Mutations in a minibinder designed against a Haloquadratum walsbyi HTH luxR-type protein

The target was an HTH luxR-type domain-containing protein from Haloquadratum walsbyi, and the sequence used may represent a single domain of it.

Target sequence: MDGSGGNIALSERQKEAWKLVEHENMSYGVAAEMMGITKDTLEKHLIACRQRKQDWQHTIEWMNGNSSNTEHE

Starting binder, 82 residues: MSKLSKSERLERILEINISQLKKVIKDYKKGPKTKEIKQAYKIIADAFAFGVFEIELIVDSDESKKLLKELKKLVKELEALI

The site was mostly helical, with exposed nonpolar target residues such as Trp18, Trp56, Ile60 and Met63 lying among charged and polar ones such as Lys15, His23, Arg52 and Lys53. The binder faced it with helices 1 and 2. All structures and outcomes described here were model predictions, and none was measured experimentally. Each mutant was made from, and compared with, the best design so far, called the current lead, which at first was the starting binder. Mutations always refer to the binder.

1. A47I and F50M altered helix 2, where Ala47 lay against target Asp55 and Trp56, and Phe50 sat among target Leu10, Trp18, Cys49, Arg52 and Lys53. The pair was predicted to be damaging and was dropped. No reliable complex was obtained. A branched side chain may have crowded position 47, or methionine may have replaced the flat ring poorly.

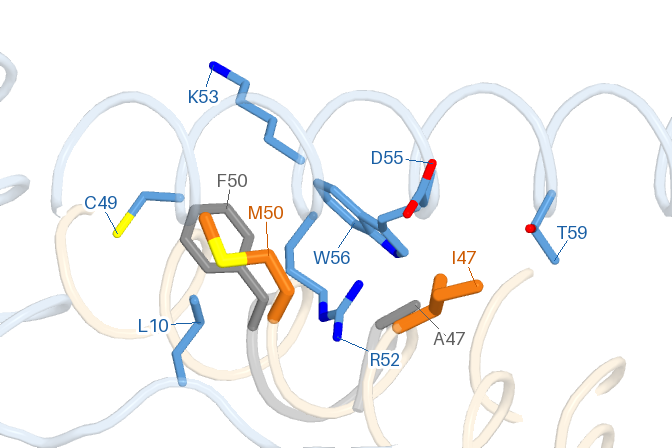
A47I and F50M near target Leu10, Arg52, Asp55 and Trp56, with old side chains in gray, new ones in orange and target residues in blue. In every panel, a dashed line is a polar contact in that particular model; the text counts only contacts that most of the models share.

2. N17H, Q39I and F53H were combined. Asn17, in helix 1, packed and hydrogen-bonded against target Trp56. In helix 2, Gln39 grazed target Asn7, and Phe53 rested on target Lys15 and Trp18. The mutant scored below the current lead and was discarded. Its placement was uncertain, possibly because histidine could not reproduce the hydrogen-bond geometry of Asn17.

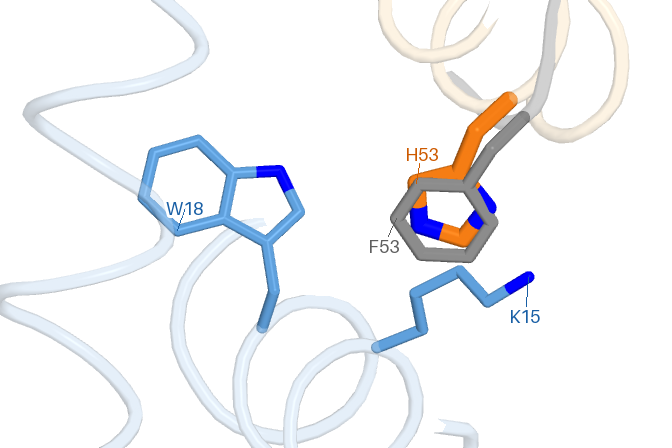
F53H beside target Lys15 and Trp18.

3. Q20A and L57Q changed one residue in each helix. Gln20 had contacted target Ile60 and Met63 and hydrogen-bonded to Asn64, while Leu57 had lain against target Lys19 and His23. Predicted affinity was much higher, and this mutant became the current lead. Ala20 kept only Met63 and Gln57 only His23, but binder Phe50 and Glu54 now reached target Trp56. A smaller residue at 20 may have let the helices settle closer, although the two mutations were not separated.

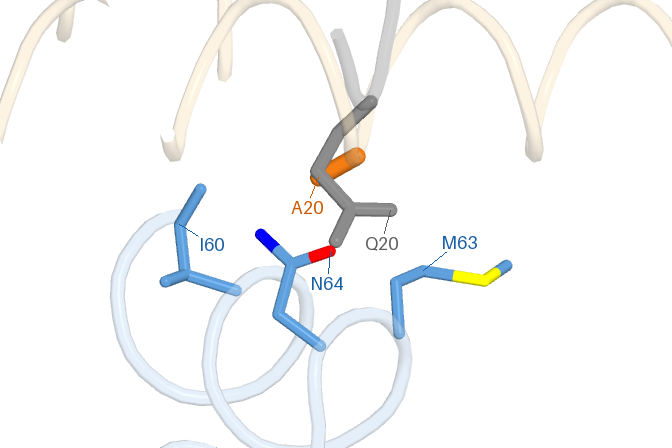
Q20A facing target Ile60, Met63 and Asn64.

4. K42A, E54I and Q57L all fell in helix 2. Lys42 had no steady partner, and Gln57 touched target His23. Glu54 packed against target Trp18 and Trp56, hydrogen-bonded to Trp18 and His23, and formed a salt bridge with Lys53. The set was predicted to be advantageous and was carried forward. Ile54 lay against target Trp18, Lys53 and Trp56, the restored Leu57 covered Trp18, Lys19 and His23, and Ala42 brushed Ile8. Binder Lys23 also gained a hydrogen bond to target Asn64, and binder Asp46 one to the target Ala9 backbone. Burying a carboxylate between tryptophans costs hydration, so a nonpolar residue plausibly suited this spot better.

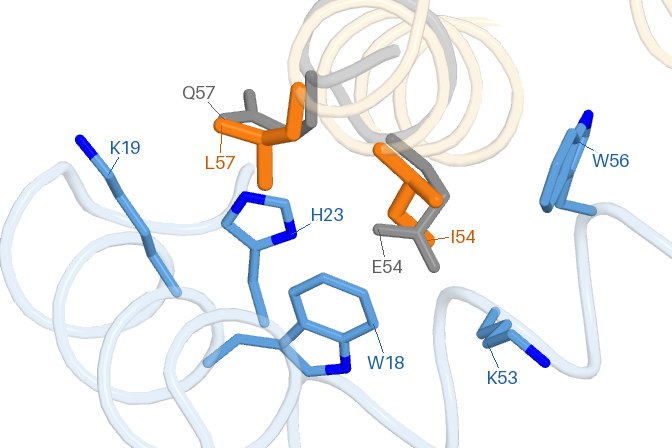
E54I and Q57L among target Trp18, Lys19, His23, Lys53 and Trp56.

5. A20H, K23L and F53Y came next. Ala20 touched target Ile60, and Phe53 touched target Lys15. Lys23, in helix 1, packed against target Met63 and hydrogen-bonded to its backbone and to Asn64. The mutant scored far below the current lead and was set aside. His20 met Met63 instead, Leu23 had no stable contact, and Tyr53 added a hydrogen bond to the target Lys15 backbone. Binder Ile16 lost its backbone hydrogen bond to target Asn64. Added bulk at 20 and the missing amine at 23 may have loosened helix 1.

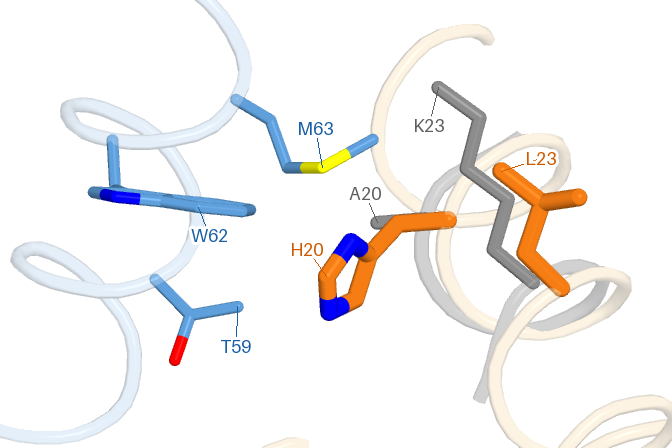
A20H and K23L near target Thr59, Trp62 and Met63, with the old binder superimposed on the new pose.

6. N17M and L57Y replaced Asn17, which hydrogen-bonded to target Trp56 and also touched Ile60, and Leu57, which covered target Trp18, Lys19 and His23. Predicted affinity was far lower, so the current lead stood. The binder could not be placed with confidence. Methionine lacks the amide that bonded to Trp56, and tyrosine may have been too large for position 57.

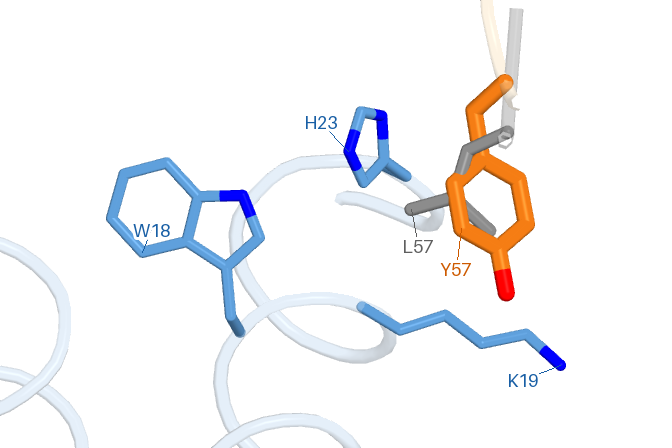
L57Y beside target Trp18, Lys19 and His23.

7. F53Y was paired with I58T in helix 2. Phe53 rested on target Lys15, and Ile58 only skimmed target His23. This mutant scored above the current lead and replaced it. Tyr53 kept the packing and hydrogen-bonded to the Lys15 backbone, while Thr58 remained marginal. Binder Asp46 moved its backbone hydrogen bond from target Ala9 to Leu10 and formed a salt bridge with target Arg52, which binder Ala47 now also touched. The tyrosine hydroxyl may have helped, as may a more polar residue at the rim. The loss in mutant 5 therefore probably arose in helix 1.

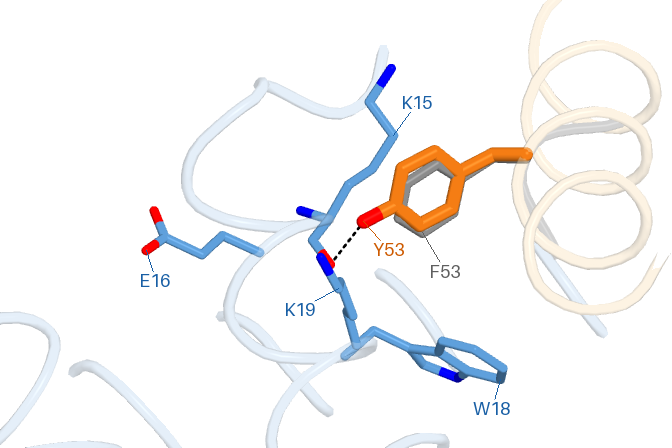
F53Y beside target Lys15, Glu16, Trp18 and Lys19.

8. D27M and F50M changed Asp27, a helix 1 residue at the fringe of target Met63, and Phe50, enclosed by target Leu10, Lys15, Trp18, Cys49, Arg52 and Lys53. The combination was predicted to be severely damaging and was not kept. Met27 reached target Trp62 and Met63, and Met50 retained every neighbor except Lys15. However, binder Asp46 lost its bonds to target Leu10 and Arg52. A flexible chain may have braced this pocket less well than a rigid ring.

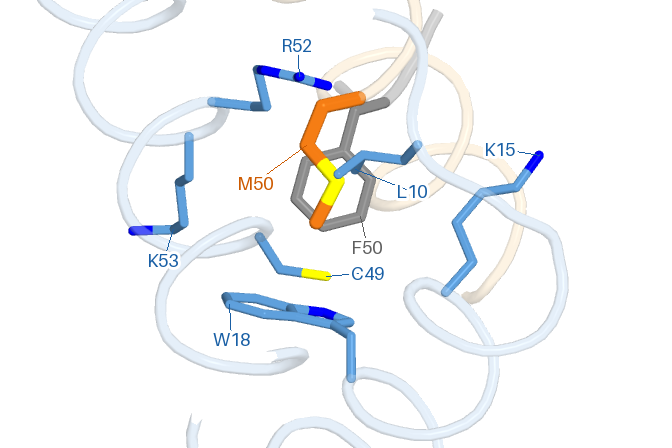
F50M among target Leu10, Lys15, Trp18, Cys49, Arg52 and Lys53.

9. F50V and I54V shortened Phe50, in that same pocket, and Ile54, which sat against target Trp18, Lys53 and Trp56. The mutant scored well below the current lead and was rejected. No dependable pose emerged. Two smaller side chains probably left the middle of the interface underfilled.

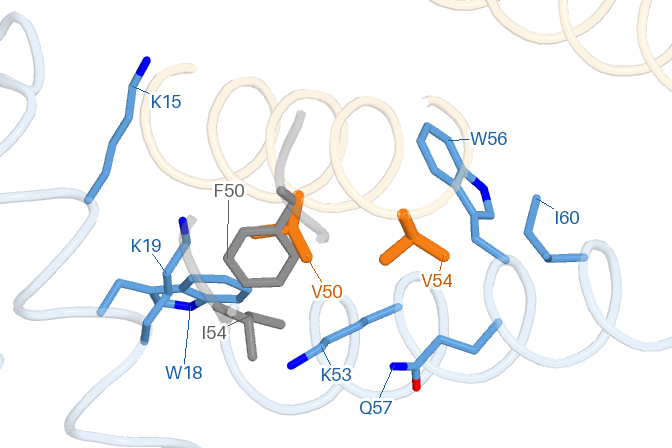
F50V and I54V with target Lys15, Trp18, Lys53 and Trp56.

10. N17L and I44Q replaced the hydrogen-bonding partner of target Trp56 and a helix 2 residue that lay on target Thr59. Predicted affinity was much lower, and neither mutation was retained. Again the binding mode was unresolved. Leucine resembles asparagine in shape but cannot hydrogen-bond through its side chain, which could explain the loss, as could putting a polar group in place of Ile44.

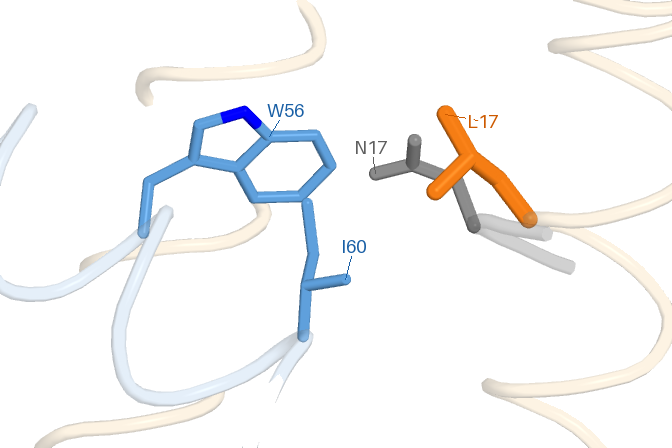
N17L near target Trp56 and Ile60.

11. K23Q and Q39H changed Lys23, which bonded to target Asn64 and the Met63 backbone, and Gln39, by now without a steady contact. The pair was predicted to be strongly damaging, leaving the current lead in place. Gln23 still packed against Met63 but made neither hydrogen bond, and His39 grazed target Ile8. Binder Asp46 shifted to Ile8, giving up target Leu10 and Arg52. Glutamine, shorter and uncharged, may have been unable to engage this end of the target helix as lysine did.

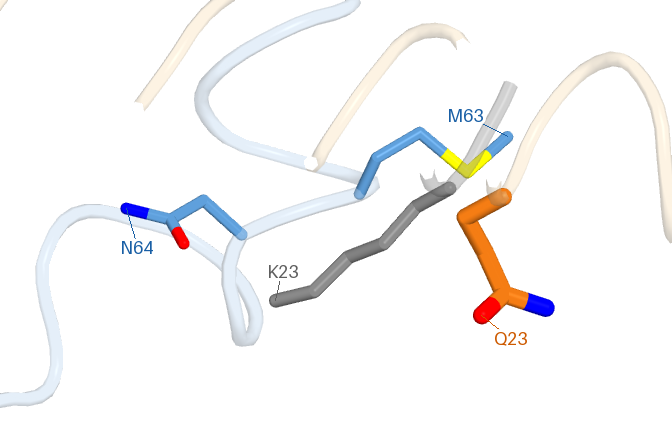
K23Q beside target Met63 and Asn64.

12. S19Q and V24Q were both in helix 1, where Ser19 lightly touched target Asn64 and Val24 sat on target Met63. This mutant scored far below the current lead and was dropped. Gln19 found no stable partner, while Gln24 stayed on Met63. Binder Ala20 lost target Ile60, and binder Asp46 lost its hydrogen bond to target Leu10. Longer polar side chains may have lifted helix 1 from this nonpolar patch.

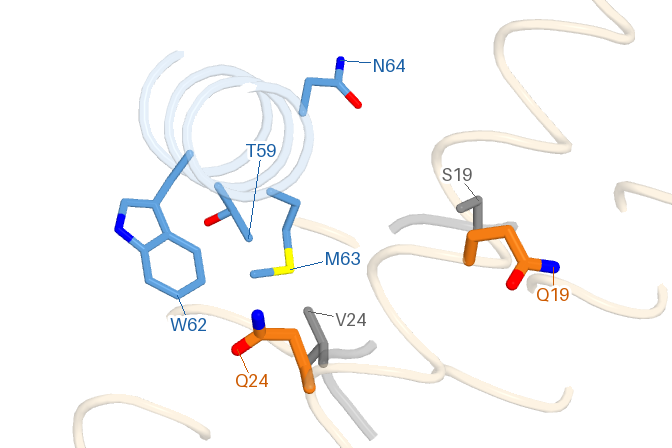
S19Q and V24Q near target Thr59, Trp62, Met63 and Asn64.

13. Q39D and I43M replaced the unengaged Gln39 and, a turn along helix 2, Ile43, which contacted target Asp55. Predicted affinity was lower, and the current lead was kept. Asp39 just brushed target Gly5, Met43 made no lasting contact, and binder Asp46 let go of target Leu10 and Arg52. Ile43 may have helped steady this stretch of the helix.

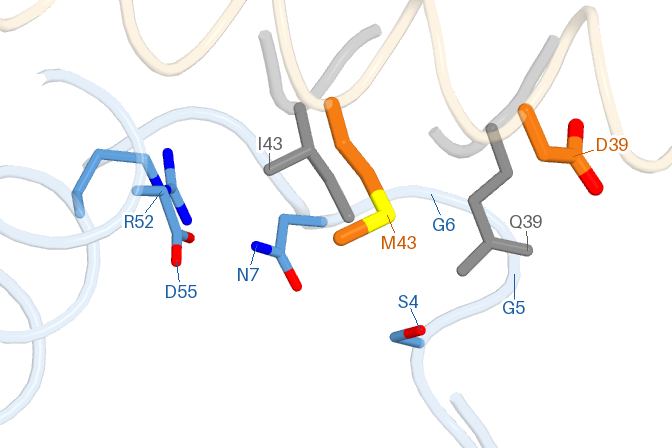
Q39D and I43M near target Gly5, Asn7, Arg52 and Asp55.

14. A20L and F50L placed leucine at Ala20, next to target Ile60, and at Phe50, in the pocket between target Leu10 and Trp18. Together they were predicted to be highly damaging and were discarded. The model gave no trustworthy arrangement. Leucine may have been too bulky at the first position, too small at the second, or both.

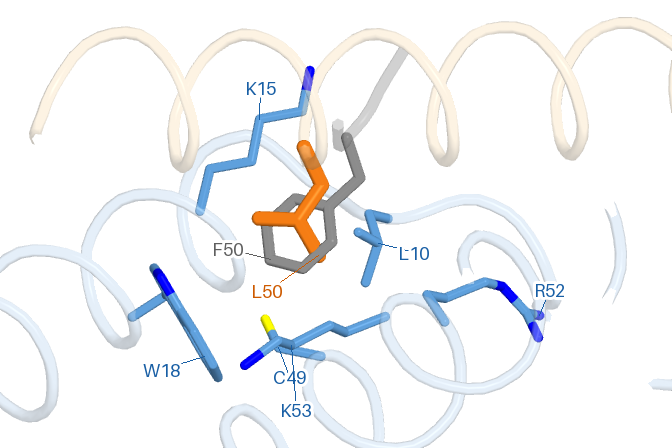
F50L among target Leu10, Lys15, Trp18, Cys49, Arg52 and Lys53.

15. E36A, Q39K and I54V changed two helix 2 residues with no steady contacts, along with Ile54, which touched target Trp18, Lys53 and Trp56. The mutant scored below the current lead and was not adopted. Ala36 and Lys39 stayed unengaged. Val54 kept both tryptophans but lost Lys53, probably by being one carbon shorter, and binder Asp46 lost target Leu10 and Arg52. Because the pose survived here, F50V was the likelier cause of its loss in mutant 9.

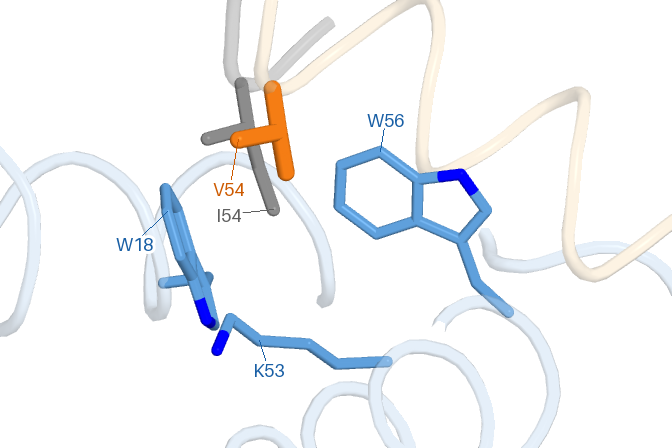
I54V with target Trp18, Lys53 and Trp56.

16. Q39H and A47M altered the free Gln39 and Ala47, which nestled against target Arg52, Asp55 and Trp56. Predicted affinity was markedly lower, so the current lead remained. His39 grazed target Asn7, and Met47 exchanged Arg52 for Thr59. Despite new contacts from binder Ile16 and Asn17, binder Phe48 lost target Trp56 and Thr59, and binder Ala20 lost target Ile60. The longer side chain at 47 probably wedged the helices apart.

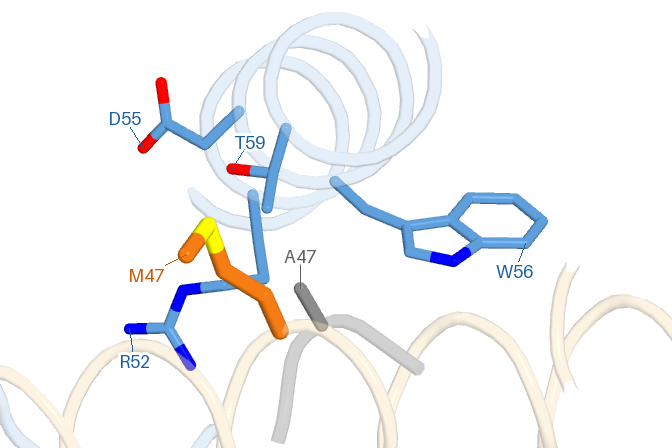
A47M facing target Arg52, Asp55, Trp56 and Thr59.

17. Y53H and T58E replaced Tyr53, which packed against target Lys15 and bonded to its backbone, and Thr58, at the edge of target His23. The pair was predicted to be very damaging and was rejected. His53 kept the hydrogen bond and added target Trp18, and Glu58 bonded to His23. Binder Ala47 lost target Arg52 and binder Phe50 lost target Lys15, but these modest changes did not readily explain so large a drop.

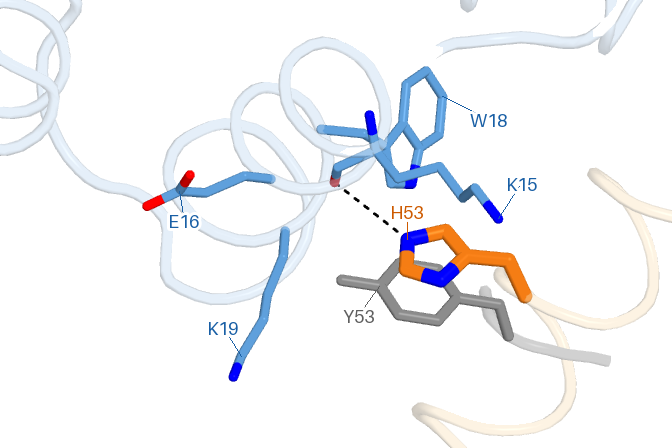
Y53H beside target Lys15, Glu16, Trp18 and Lys19.

The best design overall was mutant 7, which carried Q20A, K42A, F53Y, E54I and I58T. It scored far above the starting binder, and its interface was predicted with confidence.

Final binder: MSKLSKSERLERILEINISALKKVIKDYKKGPKTKEIKQAYAIIADAFAFGVYIIELTVDSDESKKLLKELKKLVKELEALI

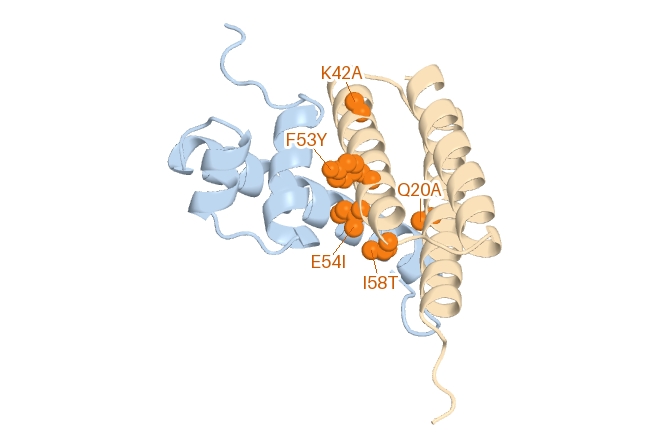
The final complex, with the target in pale blue, the binder in pale orange and side chains differing from the start as orange spheres.

Because mutations were always made in combination, preferences at single positions remained inferences. The predictions favored a nonpolar center on binder helix 2: an aromatic Phe50 in the pocket lined by target Leu10, Trp18 and Cys49, Ile54 between target Trp18 and Trp56, and Leu57 over target Lys19 and His23. Binder Ile43, Ile44, Phe48 and Ile55 extended this packing across target Asp55, Trp56, Thr59 and Ile60, and binder Val24 covered target Met63. Alanine was favored at binder positions 20 and 47, where there appeared to be little room.

Around this center, the predictions favored well-placed polar groups on the binder: Asn17 bonding to target Trp56, Lys23 to target Asn64 and the Met63 backbone, and Tyr53 to the target Lys15 backbone. Binder Asp46 was never mutated, but its bonds to target Arg52 and the Leu10 backbone were lost in several lower-scoring mutants. The predictions argued against bulk at binder positions 20 and 47, a nonaromatic residue at 50, a shorter or charged one at 54, and replacement of Asn17 or Lys23. Extra contacts at the rim did not make up for a disturbed center.